# Fitting a nanobody to a helical face of the Rubisco small subunit

A surface that mixes aliphatic and polar side chains poses a problem of balance: a binder must shield the hydrocarbon from water without leaving buried polar groups unpaired. The site considered here is such a surface, a largely helical face of the small subunit of cyanobacterial ribulose bisphosphate carboxylase (Rubisco).

Target sequence: MKRKACLLLATIQLSPEVVEQLQQLLSTGYHIGIEYADRRRFRTSSWKSAQSITASAQSDAIETVSAILSEHSGEYVRIIGIDPKAKRRVVEKIIQRPAS

Starting nanobody (VHH): QVQLVESGGGLVQAGGSLRLSCAASGSISSIEAMGWYRQAPGKQRELVAAISNDGTTQYADSVKGRFTISRGNAKNTVYLQMNSLSVEDTAVYYCAALLREYDASLRRNVYRFYWGQGTQVTVSS

Computed backbone of the complex, before any changes:
Amino acid sequence: MKRKACLLLATIQLSPEVVEQLQQLLSTGYHIGIEYADRRRFRTSSWKSAQSITASAQSDAIETVSAILSEHSGEYVRIIGIDPKAKRRVVEKIIQRPAS
Amino acid sequence: QVQLVESGGGLVQAGGSLRLSCAASGSISSIEAMGWYRQAPGKQRELVAAISNDGTTQYADSVKGRFTISRGNAKNTVYLQMNSLSVEDTAVYYCAALLREYDASLRRNVYRFYWGQGTQVTVSS
């Protein structure tokens, strides 16, 4: 009950496009990487890796992304979809940009 | 599956008020939260206000103190009272319902968003 209520609140706070993208990746069986960059690193395409999502549950993905967005407020953050068989990046989507 | 019907949008002068309404039909017992999101041109859809089944409310910082979300007596209707409107509030406002539904490919229940068609709110200076 308490865990479900926290997940509900986190889901509401995320952008719907982010929630839908995470769900699509999980349903397809892709692994999810998360990367971040400050303004300088973004300009030079020099992204750093954050925690990967290794579980297949929507709850783990939402909680992890929410935590990373908070930890890296004011930075660019992107989701990476990875085909585990080909070991290729098949989706890259920026989900947070610094305020202008 | 739910259907959402919005009403109450329109043109209003800055400082004015509007009240949005949204009614859900269909699988309403699966709804765990309802609310309002908005999208201005060139921007992503963002949370405005939401109310969960237990009555918990959430608001975007930009609308706190000006907007109030409430639920009708039946849990399938939500209202958004928008006061002290400014030009920055101009957007298409979407009613949303967040359902918990079974996903066969994951063999788990997941949250899914369902959307109304949107109603335009335009605030003139």

All structures and binding outcomes here come from computation, not measurement. Each design is compared with the template, the best sequence up to that point. Numbering runs sequentially along each chain and follows no antibody scheme. Mutations are always in the binder, and target residues are identified as such.

## V110→I

Binder V110, in CDR3, rests against target Q23 and Q58. If V110→I is tested, it should come out level with the template. Isoleucine meets the same glutamines, while binder D103 loses its hydrogen bonds to target Q23 and S27. The extra carbon appears to bring no net benefit, and valine stays.

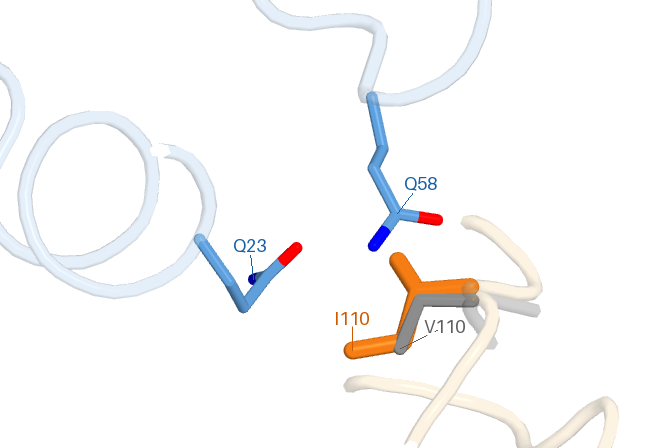
V110→I beside target Q23 and Q58, with the old side chain in gray, the new one in orange and target residues in blue. Each close-up shows one of several predicted models, with close polar atoms joined by dashes; a bond that most other predictions lack is treated as absent in the text.

## Q58→Y, L98→V, R100→M and Y111→I

In CDR2, binder Q58 contacts target L9 and I12 and hydrogen-bonds to target Q13. In CDR3, L98 covers target L8 and T11, R100 lies near the like charge of target K4, and Y111 sits on target L7, L8 and T11. With these four mutations on the binder, predicted affinity falls far below that of the template.

Y58 only grazes the target, and M100 finds no stable partner. V98 adds target I12, while I111 trades target L8 and T11 for I62. Poorer coverage of the aliphatic patch is a plausible cause, although no single mutation can be blamed. None is retained.

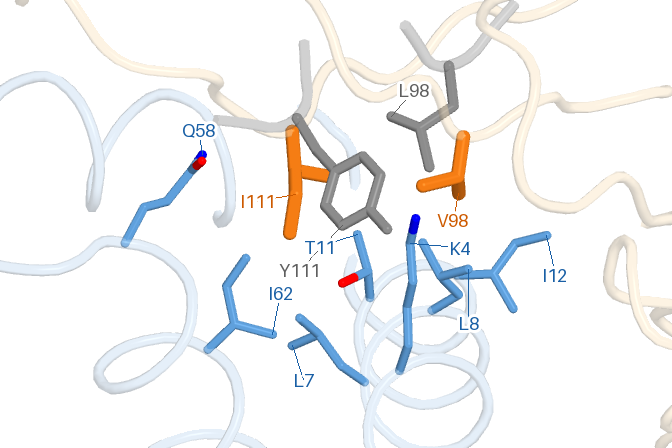
Y111→I and L98→V among target L7, L8, T11, I12 and I62.

## R100→D and F113→N

Binder R100 is close to target K4, and F113, also in CDR3, lies against target P16 and V19. With R100→D and F113→N in place, the target is predicted to be engaged far worse than by the template, which stands.

No reliable bound arrangement emerges, so the new contacts are unknown. Aspartate could in principle complement the lysine, but any such gain may be outweighed by removing an aromatic ring from a nonpolar surface.

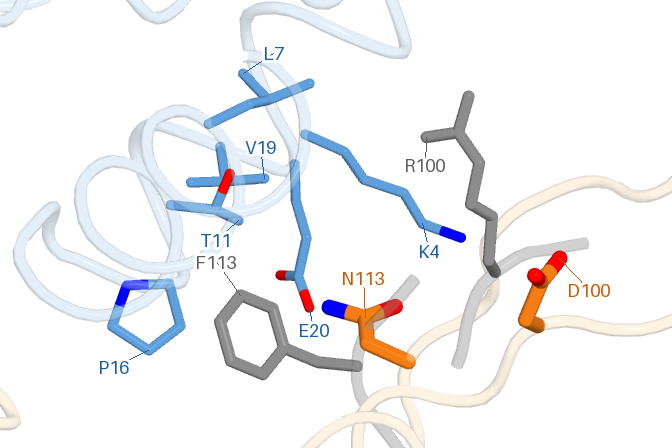
F113→N and R100→D laid onto the template's pose, near target K4, P16 and V19.

## R112→N and F113→Q

In CDR3, R112 only brushes target Q23, whereas F113 covers target P16 and V19. Consider R112→N with F113→Q, a pair expected to weaken binding greatly. Again the binder cannot be placed with confidence, and the pair is discarded. This design and the previous one both put an amide at position 113, which suggests a need for the ring without isolating it.

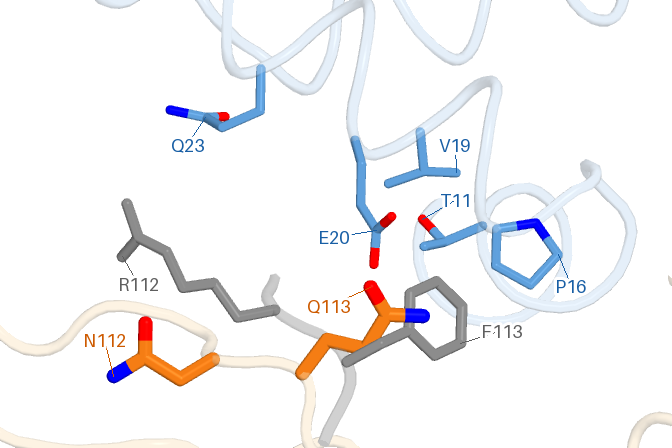
F113→Q and R112→N superimposed on the template's pose, near target P16, V19 and Q23.

## Y111→L

Binder Y111 contacts target L7, L8 and T11, and its backbone hydrogen-bonds to target Q58. If Y111→L is tested, it should come out ahead of the template.

Leucine preserves all these interactions. Elsewhere, binder Q58 gains a hydrogen bond to the backbone of target L9, and binder E32 loses its salt bridge with target K4. A compact aliphatic group may fit between the target's leucines more easily than a phenol does. This design becomes the template.

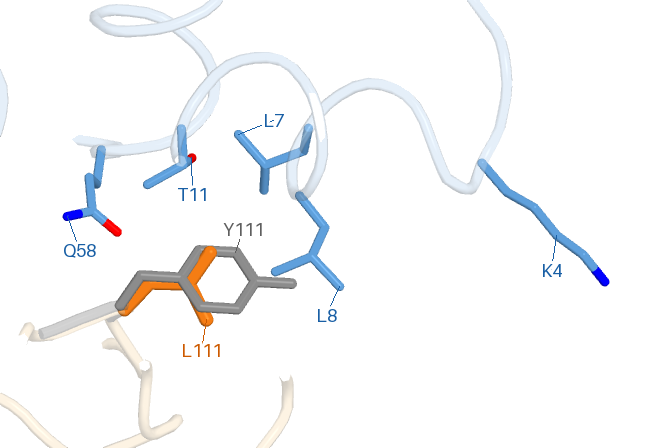
Y111→L against target L7, L8, T11 and Q58.

## L111→V

Binder L111 now occupies the site formed by target L7, L8 and T11. With L111→V on the binder, computed affinity drops steeply relative to the template, and leucine is kept.

The variant has no dependable pose to inspect. Valine is shorter and branches next to the backbone, so it probably cannot reach as leucine does. Hydrophobicity alone seems insufficient here.

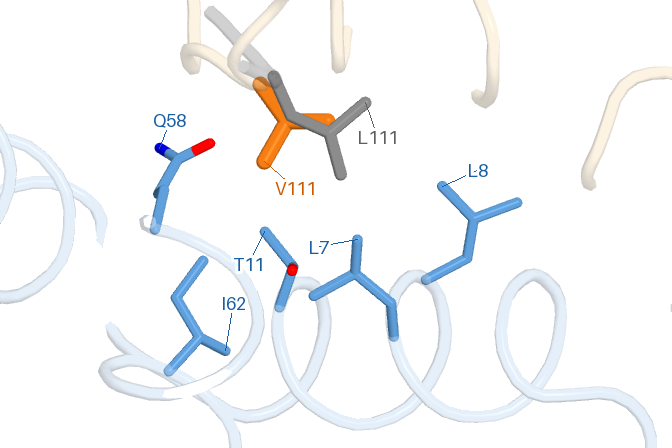
L111→V with target L7, L8, T11, Q58 and I62.

## S52→T, Q58→M, V110→F and F113→Y

In CDR2, S52 skims target L8 and I12, while binder Q58 contacts target L9 and I12 and bonds to the L9 backbone. In CDR3, V110 meets target Q23 and Q58, and F113 meets target P16 and V19. With all four mutations in place, modelled engagement is better than with the template.

T52 now rests on target L8, and M58 extends across target L9, I12 and Q13. F110 and Y113 keep their predecessors' partners, although framework Y37 loses its hydrogen bond to the backbone of target I12. Fuller nonpolar coverage may explain the gain, which belongs to the group as a whole. All four enter the template.

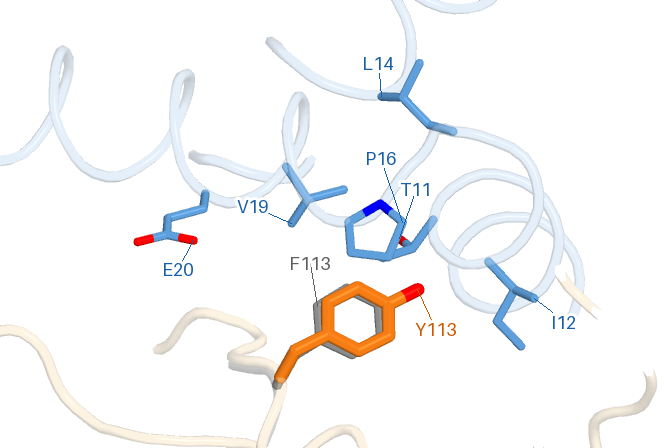
F113→Y beside target P16, V19 and E20.

## T56→I, L106→I, F110→G and Y113→F

Binder T56, in CDR2, touches target L9, and L106, in CDR3, touches target L26 and S27. F110 covers target Q23 and Q58, and Y113 covers target P16 and V19. Consider these four mutations together, which are predicted to worsen binding severely.

I56 stays on target L9, but I106 loses target L26 and G110 retains almost no contact. F113 adds target T11, and binder Y37 and W115 gain hydrogen bonds to the target's I12 backbone and E20, respectively. Glycine is a reasonable suspect, since it removes a side chain and loosens the loop. The template is unchanged.

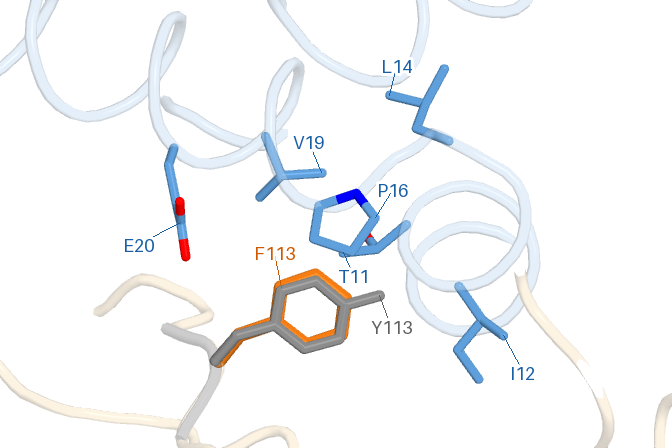
Y113→F with target T11, I12, P16, V19 and E20.

## F110→P and Y113→F

The binder's F110 ring lies on target Q23 and Q58, and its Y113 ring on target P16 and V19. If F110→P and Y113→F are tested together, they should come out behind the template.

Proline still reaches both glutamines, F113 adds target T11, and binder Y37 regains its backbone partner. However, binder R108 loses a hydrogen bond to target S56 and its contact with target A57. Proline may reshape this part of CDR3, though the missing hydroxyl could also matter. Neither mutation is kept.

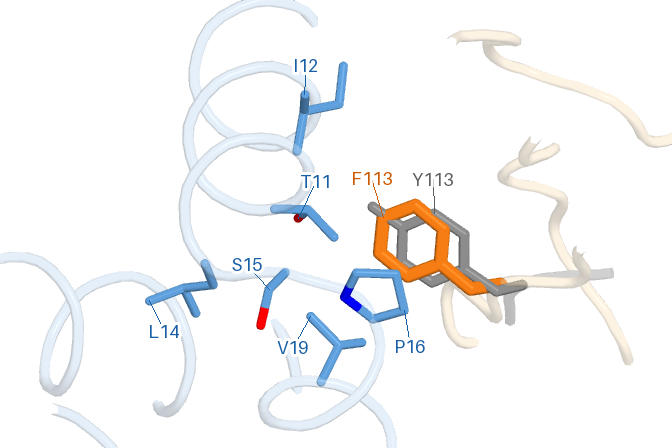
Y113→F near target T11, S15, P16 and V19.

## A50→Y, T52→I, D103→W and F110→T

In CDR2, A50 touches target I12 and T52 touches target L8. In CDR3, D103 hydrogen-bonds to target Q23 and S27, and F110 covers target Q23 and Q58. With these four mutations on the binder, predicted affinity decreases relative to the template, and the set is dropped.

Y50, I52 and T110 keep the same partners, while W103 leans on target S27 without the aspartate's hydrogen bonds. Losing those bonds may contribute, as may crowding in CDR2.

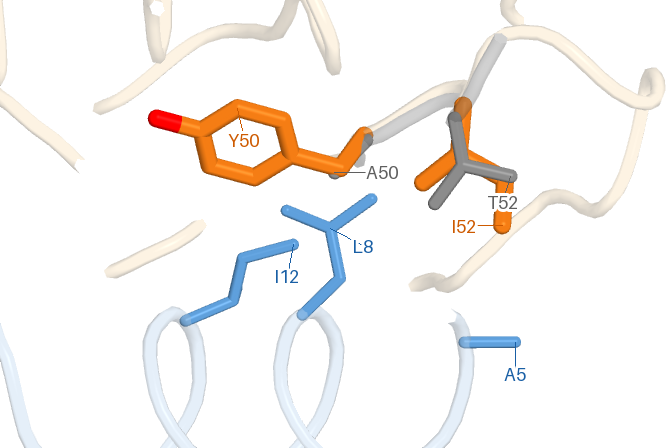
T52→I and A50→Y facing target A5, L8 and I12.

## D103→H

Here binder D103, the partner of target Q23 and S27, changes alone. With D103→H in place, the target is expected to be engaged less well than by the template.

Histidine holds the bond to target S27 but not that to Q23. A carboxylate, with two accepting oxygens, seems better suited to bridging the serine hydroxyl and the glutamine amide. Aspartate remains.

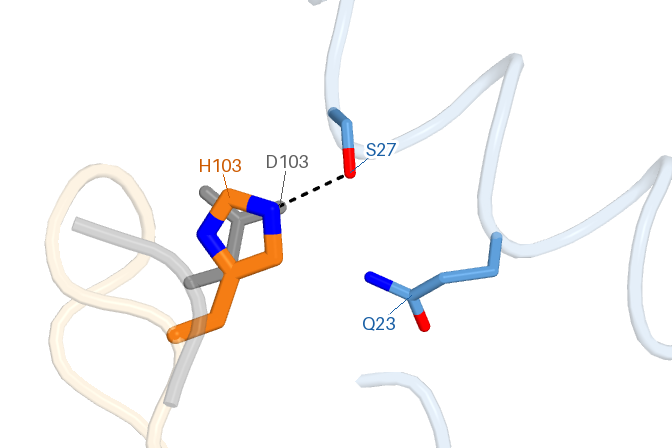
D103→H opposite target Q23 and S27.

## T56→I and L106→T

Binder T56 sits on target L9, and binder L106 on target L26 and S27. Consider T56→I with L106→T, which together are predicted to improve binding.

I56 still meets target L9, and T106 touches only target L26, so the contacts alone do not explain the gain. Isoleucine may match the leucine better, while threonine may suit a partly solvated edge. Both are carried into the template.

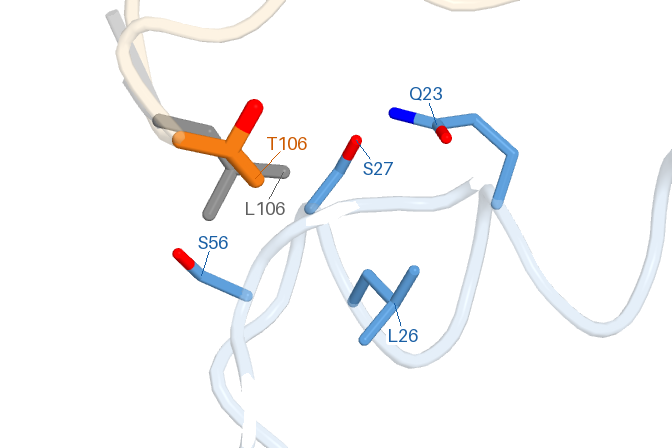
L106→T near target Q23, L26, S27 and S56.

## M58→K and F110→V

Binder M58 spans target L9, I12 and Q13, and F110 covers target Q23 and Q58. If M58→K and F110→V are tested, they should fall behind the template.

K58 keeps only target Q13, whereas V110 retains both glutamines. Several polar links also disappear, including a salt bridge from framework R45 to target E17. A charged tip probably suits the aliphatic patch poorly, but the smaller residue at 110 may share the cost. Both are set aside.

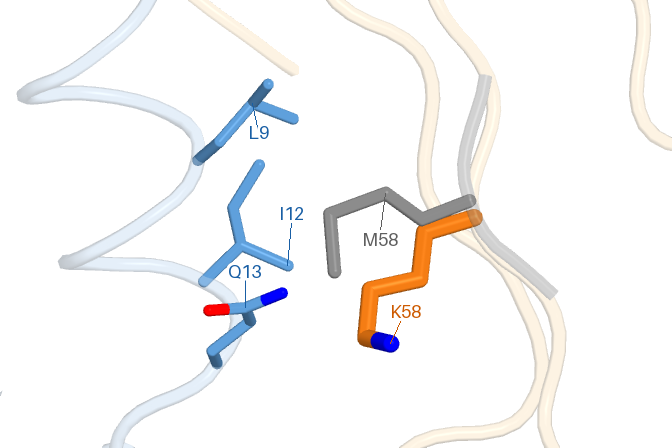
M58→K over target L9, I12 and Q13.

## D54→E and R108→K

D54, in CDR2, has no persistent contact with the target, and R108, in CDR3, lies against target A57. With D54→E and R108→K on the binder, computed affinity roughly matches that of the template, which is retained.

E54 remains unengaged and K108 keeps target A57, although binder L111 slips off target L7. Both mutations conserve charge, which probably explains why they are tolerated.

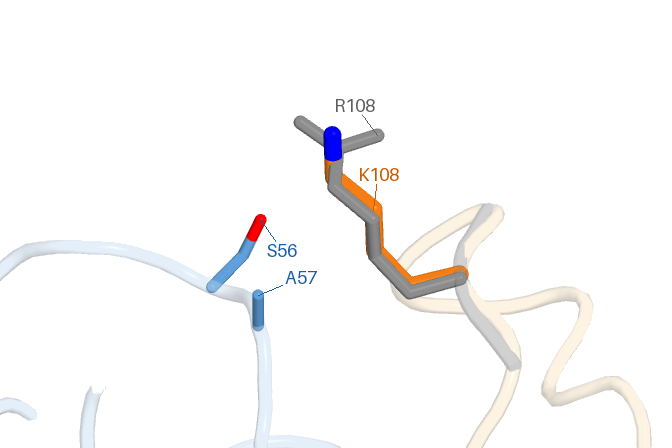
R108→K beside target S56 and A57.

## E32→W

In the current template, E32 of CDR1 forms a salt bridge with target K4 and touches target L8. With E32→W in place, the target is predicted to be engaged about as well as before.

Tryptophan lies against both residues, and binder N53 gains a hydrogen bond to target K4, whose charge is no longer close to binder R100. Meanwhile, binder I56 and L111 lose target L9 and L8, respectively. Gains and losses appear to cancel, and glutamate stays.

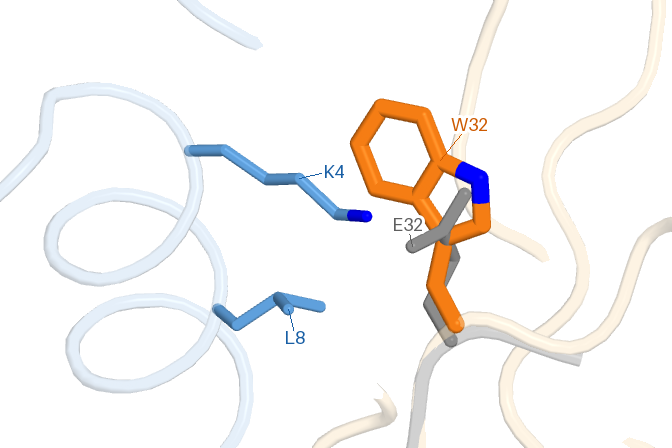
E32→W next to target K4 and L8.

## T106→L and Y113→F

Binder T106 contacts target L26, and Y113 contacts target P16 and V19. Consider the reversions T106→L and Y113→F, which together are expected to weaken binding.

L106 recovers target S27, F113 adds target T11, and binder Y37 again bonds to the target's I12 backbone, but binder R45 loses its salt bridge with target E17. That loss may matter; added contacts evidently do not guarantee a better prediction. Neither reversion is adopted.

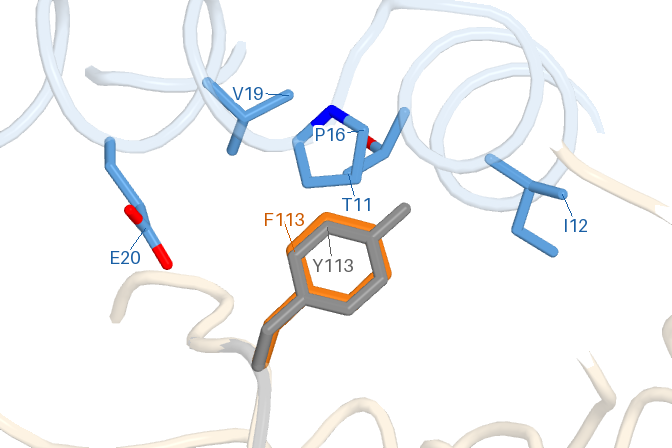
Y113→F among target T11, I12, P16 and V19.

## E32→M, D54→N, D103→G and R108→N

Binder E32 pairs with target K4 and touches target L8, while D54 has no regular partner. D103 bonds to target Q23 and S27, and R108 meets target A57. If these four mutations are tested, they should come out behind the template.

M32 keeps only target L8, N54 and G103 make no lasting contact, and N108 scarcely reaches target A57. Binder I56, S105 and T106 also lose interactions. Removing the aspartate may release the neighbouring loop, although its effect is not isolated. The template stands.

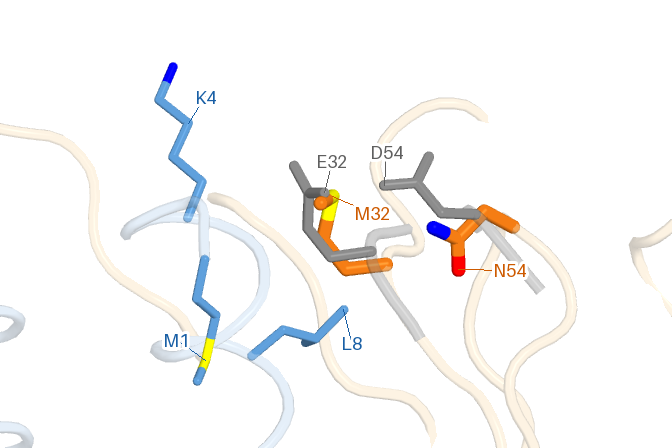
E32→M and D54→N near target M1, K4 and L8.

## S52→T, T56→I, Q58→M, L106→T, V110→F, Y111→L and F113→Y

The best design overall carries these seven mutations. It is predicted to bind far better than the starting nanobody, and its interface is modelled with confidence.

Final sequence: QVQLVESGGGLVQAGGSLRLSCAASGSISSIEAMGWYRQAPGKQRELVAAITNDGITMYADSVKGRFTISRGNAKNTVYLQMNSLSVEDTAVYYCAALLREYDASTRRNFLRYYWGQGTQVTVSS

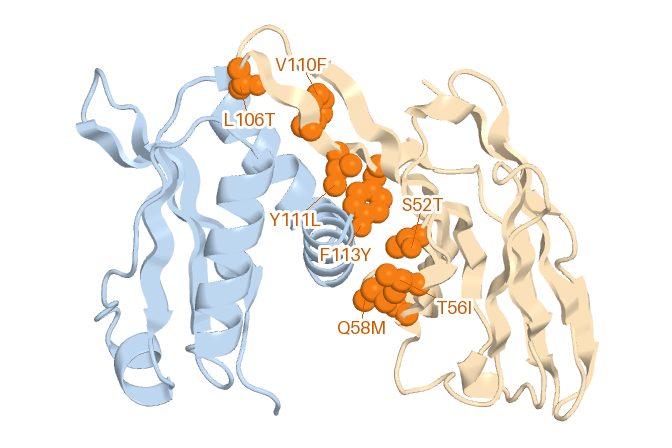
The whole final complex, with the target in pale blue, the binder in pale orange and side chains that differ from the start as orange spheres.

## What the target asks of a binder

The predictions favor a closely fitted, largely nonpolar cover over target L7, L8, L9, T11 and I12. Leucine at binder position 111 has the clearest support, outperforming both tyrosine and valine as a single change. Binder L47, A50 and L98 complete this cover with T52, I56 and M58, the latter three supported only in combination. Aromatic residues accompany the best predictions at 113, where tyrosine covers target P16 and V19, and at 110, where phenylalanine covers target Q23 and Q58, though neither is shown to help alone. Framework Y37 and W115 also flank target P16.

Around this core, the predictions favor aspartate at 103 to bridge target Q23 and S27. The best design also has threonine at 106 and salt bridges from E32 to target K4 and from R45 to target E17, although position 32 tolerates tryptophan. The changes to avoid are valine at 111 and loss of the carboxylate at 103 and, on the weaker evidence of combined mutations, amides at 113, glycine or proline at 110, and lysine or tyrosine at binder position 58.